A lone histidine stands at the edge of a largely hydrophobic site on the target, a bacterial toxin of the BrnT family.

Target sequence: MIDLHRVEGFEWDPGNARKNEKHGVTQAEAEQIFVNEPLLLLADDKHSHREARFYALGKTNEERLLHISFTFRGNGTRIRIISARPMHRKERSIYEQKTP

The starting design is a helical minibinder of 66 residues: METPMQKTDRKLRELEAQFARGEIDLETLADRMQEVLYQAQSPLEAAYVVIKYLRLQHIARKMAAQ

Structure prediction before any mutation:
Amino acid sequence: MIDLHRVEGFEWDPGNARKNEKHGVTQAEAEQIFVNEPLLLLADDKHSHREARFYALGKTNEERLLHISFTFRGNGTRIRIISARPMHRKERSIYEQKTP
Amino acid sequence: METPMQKTDRKLRELEAQFARGEIDLETLADRMQEVLYQAQSPLEAAYVVIKYLRLQHIARKMAAQ
């Protein structure tokens, strides 16, 4: 059972940090979408075989629109960002339609 | 018909409002949201609760730093 009193924030290491650099998204930008609104969460059924994976559509403090793939670690106490990139056109349309 | 996610979101919005009004503190918020988390019917609902708590924790820290 996840203990909300133990929620820590984000898990970073060279592996996921390197992935996000190739899309020009900083660690700070990726974290921002989780504390800004609006945020749209979706299940990633294709990648949820061994651990639950999710997508997030959200915005940075500078209004940059990001698509983030992520999972939880530490029994749910840390968010591990798998990849972060700008939204594609279709994703942007969905996000703006659901969050006008 | 209210979906499980919509029901969870409604409960969290009420708790957020209580917290914003100063009716409960962060520790009480965590306790109350923990009860919502116990009721989650899917991994997506659980993720939603955890992320909403993380956002409110961030806001509380930001306000304390002023």
């Amino acid at each position: 059972m996840i203990d909300l009193h133990r929620v820590e924030g984000f898990e970073w290491d060279p592996g996921n940090a390197r992935k996000n650099e190739k899309h020009g998204v900083t660690q700070a930008e990726a974290e921002q979408i989780f504390v800004n609104e609006p945020l749209l969460l979706l299940a990633d059924d294709k990648h949820s075989h061994r651990e639950a994976r999710f997508y997030a559509l959200g915005k940075t403090n500078e209004e940059r629109l990001l698509h983030i793939s992520f999972t939880f670690r530490g029994n749910g106490t840390r968010i591990r960002i798998i990849s972060a990139r700008p939204m594609h056109r279709k994703e942007r349309s969905i996000y703006e339609q659901k969050t006008p | 018909m209210e979906t499980p996610m919509q029901k969870t979101d409604r409960k969290l919005r009420e708790l957020e409002a209580q917290f914003a009004r100063g009716e409960i503190d962060l520790e009480t918020l965590a306790d109350r949201m923990q009860e919502v988390l116990y009721q989650a019917q899917s991994p997506l609902e659980a993720a939603y609760v955890v992320i909403k708590y993380l956002r409110l924790q961030h806001i509380a820290r930001k306000m304390a730093a002023q």

All structures here are predictions, and each effect on binding is computed from the modelled interface rather than measured.

That histidine, the target's His5, meets Ala30 and Asp31 on the binder's second helix, which continues along the target's N-terminal segment. The binder's third helix covers the target's Phe34, Leu41, Phe54, Phe70 and Phe72, and uses its own Lys52 and Arg55 to form salt bridges with the target's Glu37. Each round makes one mutation in the incumbent, the best binder design so far.

## Round 1: Tyr53Phe

What happens when Tyr53Phe removes a hydroxyl from the binder's third helix?

The mutation is predicted to be harmless. Phenylalanine rests against the target's Leu4 and Val7 just as tyrosine does, which suggests that these aliphatic neighbours have little use for the hydroxyl. With nothing gained, the starting design remains the incumbent.

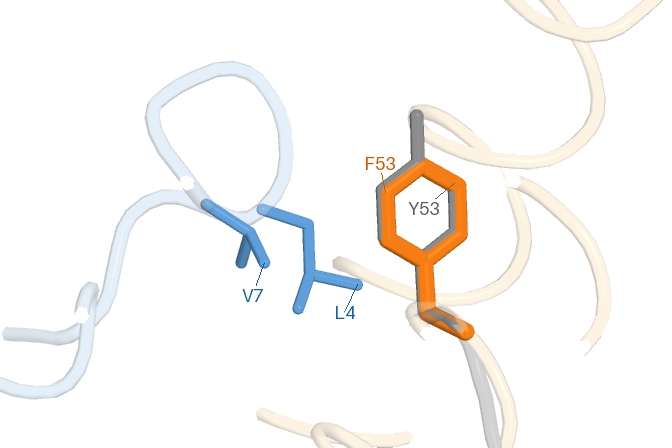
Tyr53Phe, with the old side chain in gray, the new one in orange and the target's Leu4 and Val7 in blue. These views use one predicted model apiece and draw its polar contacts as dashes; the text counts only contacts that most of the models share.

## Round 2: Ile51Val

Does it matter if Ile51Val shortens a side chain in the middle of the third helix?

Predicted binding is about the same. Isoleucine touches the target's Phe34, Leu41, Phe70 and Phe72, while valine reaches only Phe34 and Leu41. This hydrophobic patch apparently tolerates a slightly smaller nonpolar occupant. The incumbent keeps Ile51.

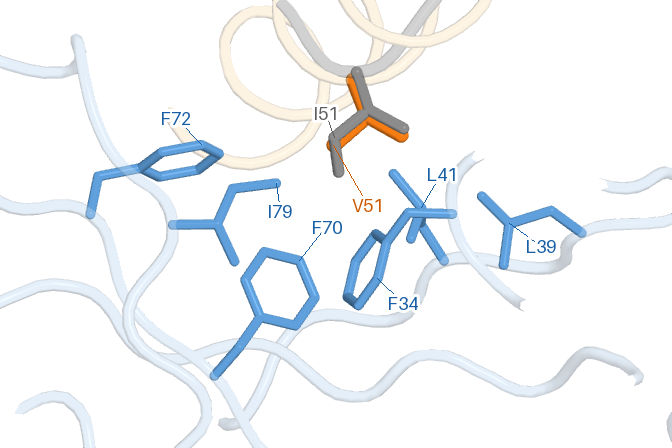
Ile51Val among the target's Phe34, Leu41, Phe70 and Phe72.

## Round 3: Ile51Leu

How does Ile51Leu fare, keeping the volume but moving the branch point?

The predicted effect is neutral. Leucine retains isoleucine's partners and adds the target's Ile79. The binder's Leu44 also gains the target's Ala43, and its Leu54 reaches Ile79 too. These extra contacts bring no clear advantage, so Ile51 stays.

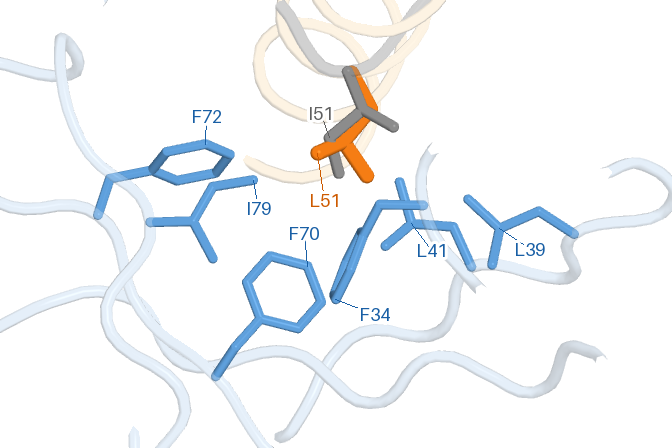
Ile51Leu with the target's Phe34, Leu41, Phe70, Phe72 and Ile79.

## Round 4: Glu27Ser

What follows when Glu27Ser replaces an acid on the second helix with a small polar residue?

Predicted binding hardly moves. Both side chains only graze the target's His5, so there is probably little interaction to lose at this position. Glu27 is retained.

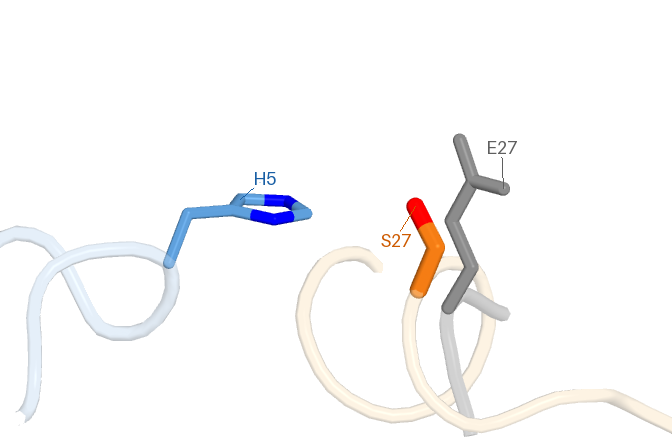
Glu27Ser near the target's His5.

## Round 5: Gln34Glu

Gln34Glu turns an amide on the second helix into an acid of similar shape. What does the charge do?

The mutation is computed to be neutral. Glutamine hydrogen-bonds to the backbone of the target's Ile2 and Leu4 and leans against Leu4. Glutamate preserves the Leu4 interactions, loses the Ile2 bond and brings its charge near the target's like-charged Asp3. The binder's Glu27 meanwhile settles against the target's His5, which may offset those costs. The incumbent is unchanged.

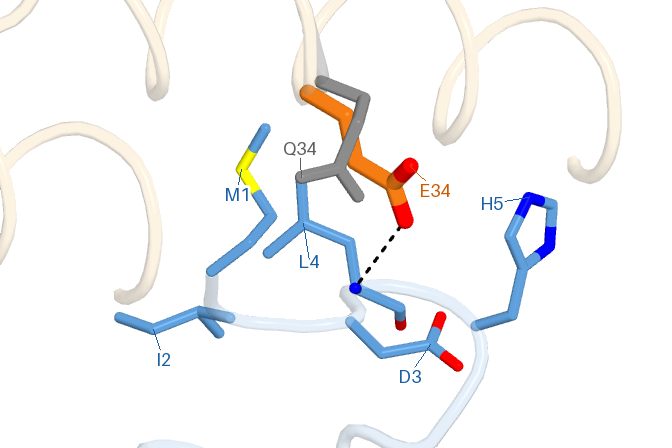
Gln34Glu beside the target's Ile2, Asp3, Leu4 and His5.

## Round 6: Leu37Phe

What comes of putting an aromatic ring on the second helix with Leu37Phe?

Predicted binding is weaker. Leucine lies against both Ile2 and Leu4 of the target, whereas phenylalanine keeps only Ile2. A broad, flat ring probably fits between these branched side chains less well, although it is also hydrophobic. Leu37 stays.

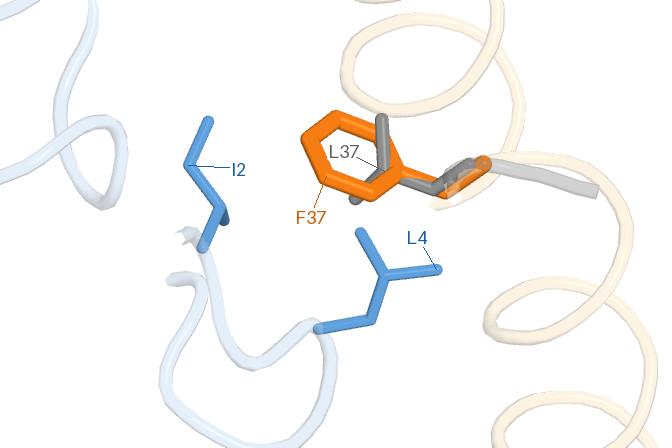
Leu37Phe with the target's Ile2 and Leu4.

## Round 7: Gln57Arg

How does the design respond when Gln57Arg places a longer, positive side chain late in the third helix?

Predicted binding is stronger. Glutamine only brushes the target's Val7, but arginine lies along it and hydrogen-bonds to the backbone of Val7 and Glu8. Its length and its guanidinium donors suit exposed backbone carbonyls, which likely outweighs the contact lost between the binder's Leu54 and the target's Phe10. This variant becomes the incumbent.

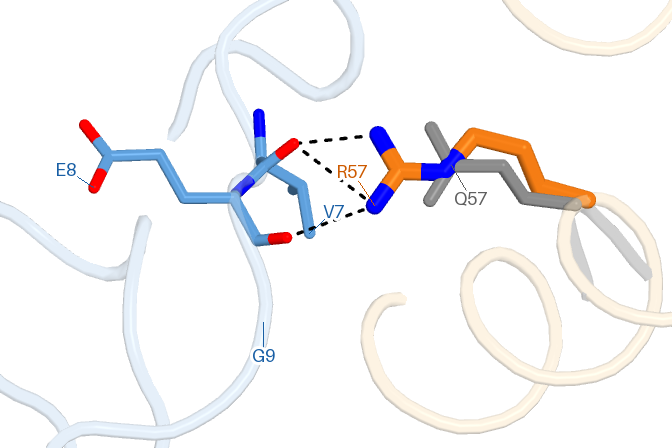
Gln57Arg alongside the target's Val7, Glu8 and Gly9.

## Round 8: Gln34Asn

What if Gln34Asn keeps the amide but shortens its tether by one carbon?

The mutation is computed to be favorable. Asparagine gives up the bond to the backbone of the target's Ile2, but still touches Leu4 and bonds to its backbone, and it gains a hydrogen bond to the target's Asp3. The shorter amide seems better placed to engage that acid. The new incumbent carries Gln34Asn/Gln57Arg.

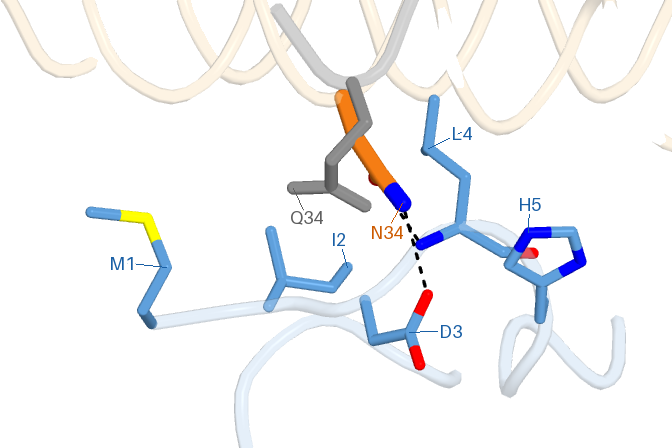
Gln34Asn beside the target's Ile2, Asp3, Leu4 and His5.

## Round 9: Val50Arg

Val50Arg exchanges a compact residue on the third helix for a long, charged one. What results?

The predicted effect is negative. Valine nestles among the target's Ile2, Leu4 and Phe72. Arginine keeps Phe72 and extends to the target's Gly76, abandoning Ile2 and Leu4. The likely cost is lost nonpolar packing, together with a charge in greasy surroundings. New contacts from the binder's Glu27 and Leu54 to the target's His5 and Phe10, respectively, do not make up for it, and Val50 stays.

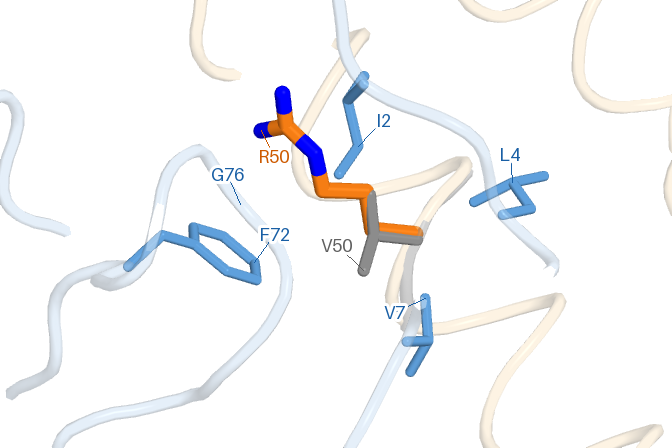
Val50Arg among the target's Ile2, Leu4, Val7, Phe72 and Gly76.

## Round 10: Ala30Val

What does added bulk on the second helix do in Ala30Val?

It is predicted to be harmful. Alanine touches the target's His5, and valine reaches Leu4 as well. The binder's Leu44 and Val50 gain the target's Ala43 and Val7, respectively, but its Asp31 loses the hydrogen bond to His5 and its Arg57 no longer lies against Val7. The larger residue may nudge the target's N-terminal segment out of a better arrangement. Ala30 is kept.

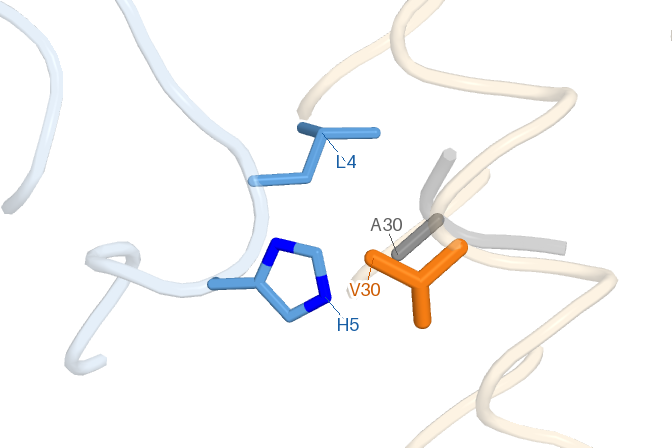
Ala30Val next to the target's Leu4 and His5.

## Round 11: Ile51Leu

How does Ile51Leu behave now that Gln34Asn/Gln57Arg is in place?

Once more, predicted binding is essentially unchanged. Leucine adds the target's Ile79 to isoleucine's partners, and the binder's Leu44 again picks up the target's Ala43. The two isomers appear interchangeable in either background, and the incumbent keeps Ile51.

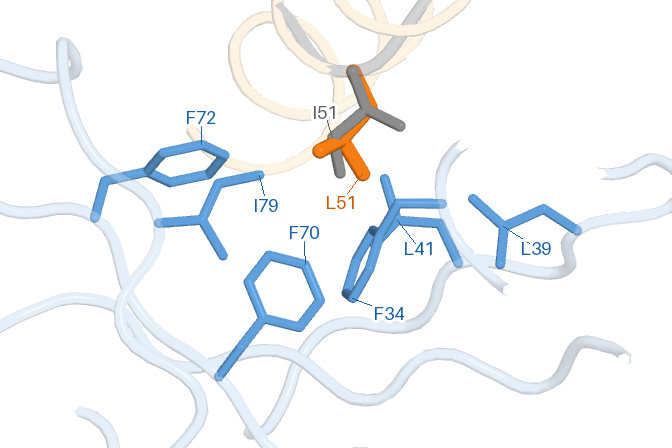
Ile51Leu amid the target's Phe34, Leu41, Phe70, Phe72 and Ile79.

## Round 12: Tyr53Met

What happens when Tyr53Met trades an aromatic ring for a flexible nonpolar chain?

Predicted binding is far weaker. Tyrosine sits against the target's Leu4 and Val7, but the methionine variant cannot be placed reliably on the target, so it offers no contacts to compare. Since phenylalanine is tolerated here, a reasonable inference is that the rigid ring provides a shape that hydrophobicity alone cannot replace. Tyr53 stays.

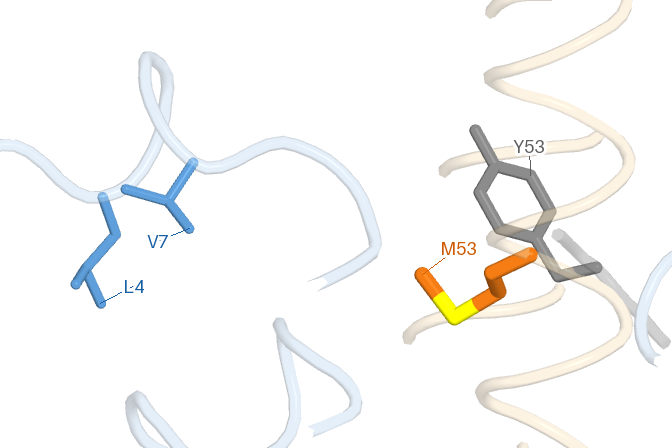
Tyr53Met with the target's Leu4 and Val7.

## Round 13: Glu45Ile

Does Glu45Ile make a difference by turning an acid early in the third helix into a hydrophobic residue?

The computed effect is negligible. Neither side chain makes lasting contact with the target, so the new nonpolar surface presumably has nothing to bury itself against. The mutation is not carried forward.

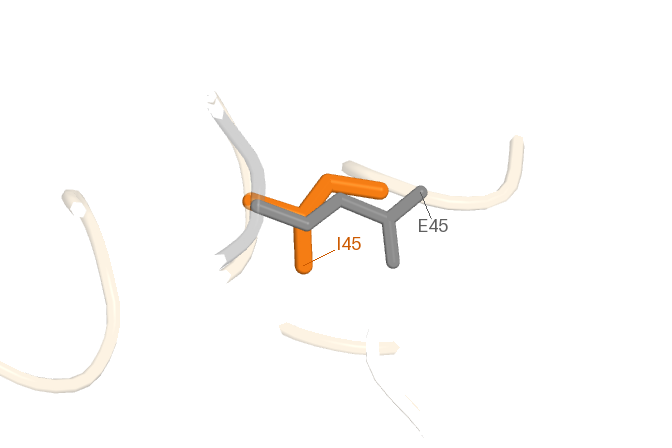
Glu45Ile, with no target residue near enough to be drawn.

## Round 14: Asn34Ser

Where does shortening position 34 again, with Asn34Ser, lead?

The mutation is computed to be unfavorable. Serine still bonds to the backbone of the target's Leu4, but lacks asparagine's bond to Asp3 and its snug fit against Leu4. The binder's Val50 also loses the target's Ile2, while its Glu27 gains His5. Serine is probably too small to serve both Asp3 and Leu4, and Asn34 remains.

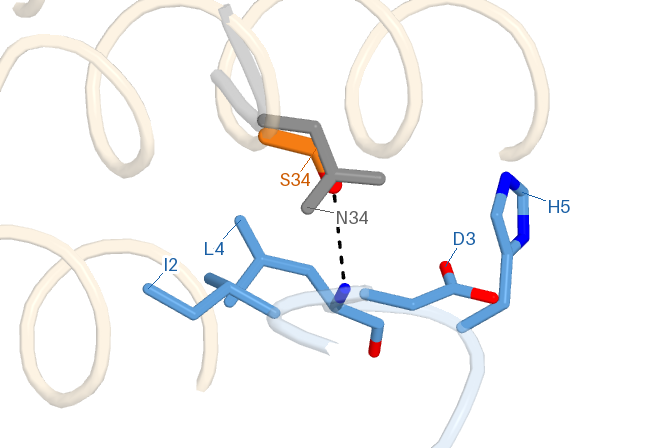
Asn34Ser beside the target's Ile2, Asp3, Leu4 and His5.

## Round 15: Tyr53Phe

What does Tyr53Phe do in the Gln34Asn/Gln57Arg background?

It is again predicted to be harmless. Phenylalanine keeps tyrosine's contact with the target's Leu4, though this time it loses Val7. Set beside the methionine result, this supports the idea that the ring matters more than the hydroxyl. The incumbent retains tyrosine.

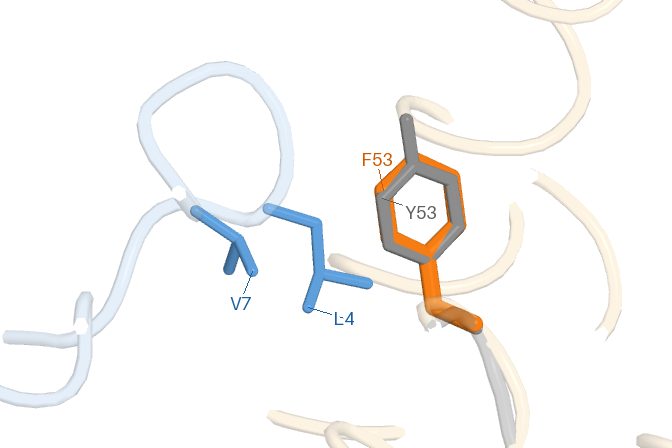
Tyr53Phe near the target's Leu4 and Val7.

## Round 16: Glu27Asn

How does a neutral amide fare in place of the acid, in Glu27Asn?

Predicted binding stays about level. Asparagine forms a hydrogen bond to the target's His5, which glutamate scarcely reaches, while the binder's Tyr53 loses touch with the target's Val7. A bond at the edge of an interface competes with water and may be worth little. Glu27 stays.

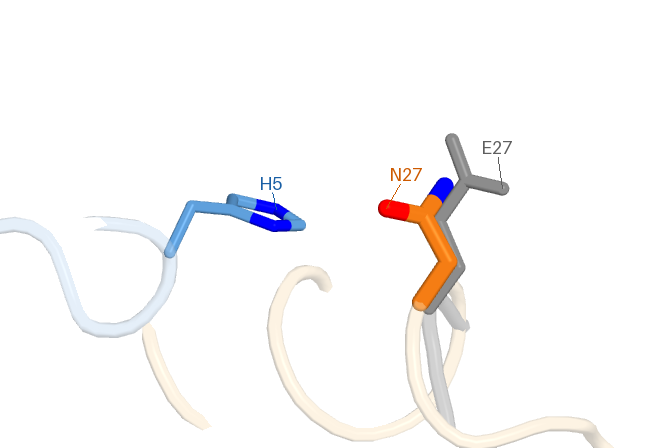
Glu27Asn next to the target's His5.

## Round 17: Ala30Lys

What is the effect of Ala30Lys, which introduces a long, flexible, positive side chain?

Predicted binding weakens. Lysine adds the target's Leu4 to alanine's contact with His5, and the binder's Asn34 gains a hydrogen bond to His5. As with valine, however, the binder's Arg57 stops resting against the target's Val7. That two such different residues share this pattern points to size as the likely problem. Ala30 is retained.

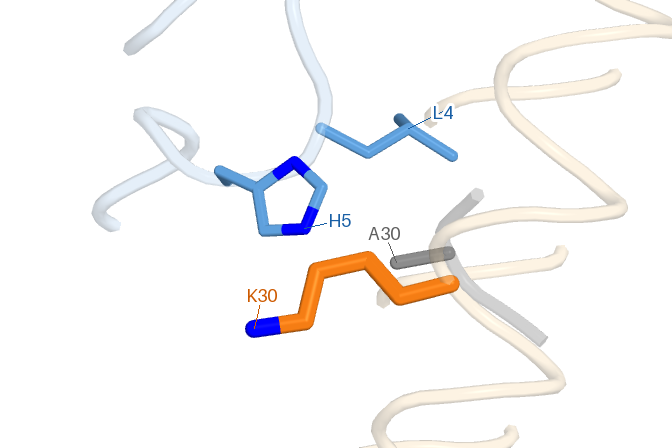
Ala30Lys with the target's Leu4 and His5.

## Round 18: Glu27Thr

Does the branched, hydroxyl-bearing side chain of Glu27Thr change anything?

The predicted effect is neutral. Threonine, like glutamate, makes only glancing contact with the target's His5. Serine and asparagine fare similarly, so this position seems to contribute little. The incumbent stands.

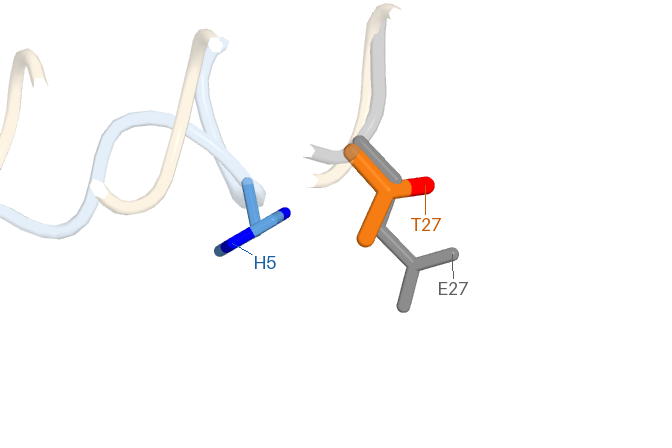
Glu27Thr near the target's His5.

## Round 19: Ile51Glu

What happens when Ile51Glu puts an acid in the middle of the third helix?

The mutation is predicted to be very harmful. Isoleucine sits among the target's Phe34, Leu41, Phe70 and Phe72, whereas no trustworthy bound arrangement emerges for the glutamate variant. Burying a carboxylate here would strip away its water without supplying a partner, which plausibly explains why valine and leucine are tolerated and glutamate is not. Ile51 stays.

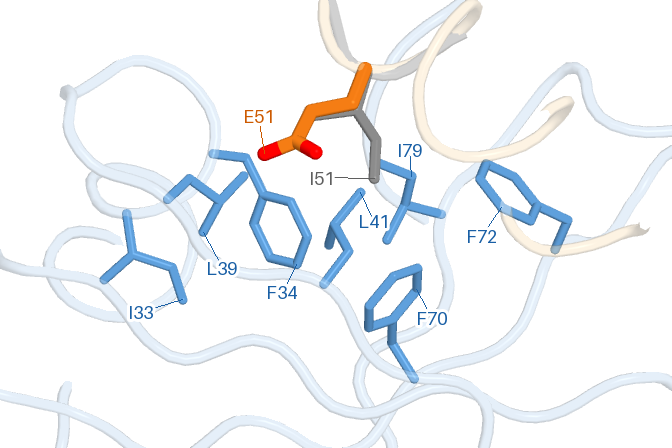
Ile51Glu, overlaid on the incumbent's pose, with the target's Phe34, Leu41, Phe70 and Phe72.

## What the target wants

The best design overall is Gln34Asn/Gln57Arg, with a confidently modelled interface and far stronger predicted binding than the start.

Final sequence: METPMQKTDRKLRELEAQFARGEIDLETLADRMNEVLYQAQSPLEAAYVVIKYLRLRHIARKMAAQ

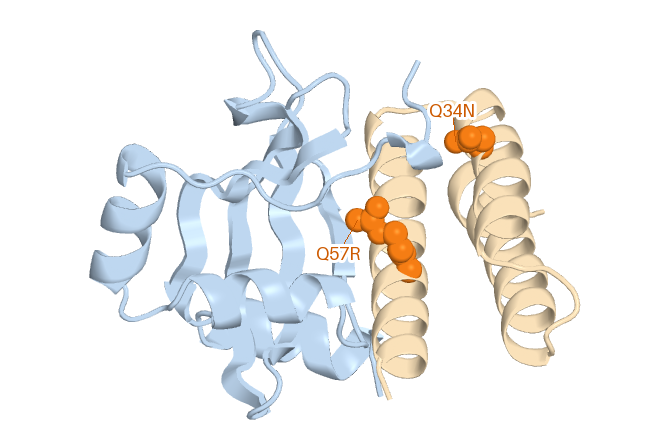
The whole final complex, with the target in pale blue, the binder in pale orange and the Gln34Asn/Gln57Arg side chains as orange spheres.

The predictions favor a nonpolar core on the binder's third helix. Position 51 suits an aliphatic residue, whether isoleucine, leucine or valine, facing the target's Phe34 and Leu41. Against the target's Leu4 and its neighbours, they favor valine at binder position 50, an aromatic ring at 53 and, from the second helix, leucine at 37. The binder's Pro43, Leu44, Ala47, Tyr48 and Leu54 extend the modelled core, and its Lys52 and Arg55 pair with the target's Glu37, though no round tests these positions.

The predicted gains come from polar side chains of suitable length along the target's N-terminal segment. Asparagine at binder position 34 engages the target's Asp3 and the Leu4 backbone, and arginine at 57 reaches the backbone of the target's Val7 and Glu8. Binder position 30, beside the target's His5, does best as a small alanine, while 27 and 45 are indifferent to the substitutions tried.

On the binder, the predictions argue against glutamate at 51, arginine at 50, loss of the ring at 53, extra bulk at 30 or 37, and a side chain as short as serine at 34.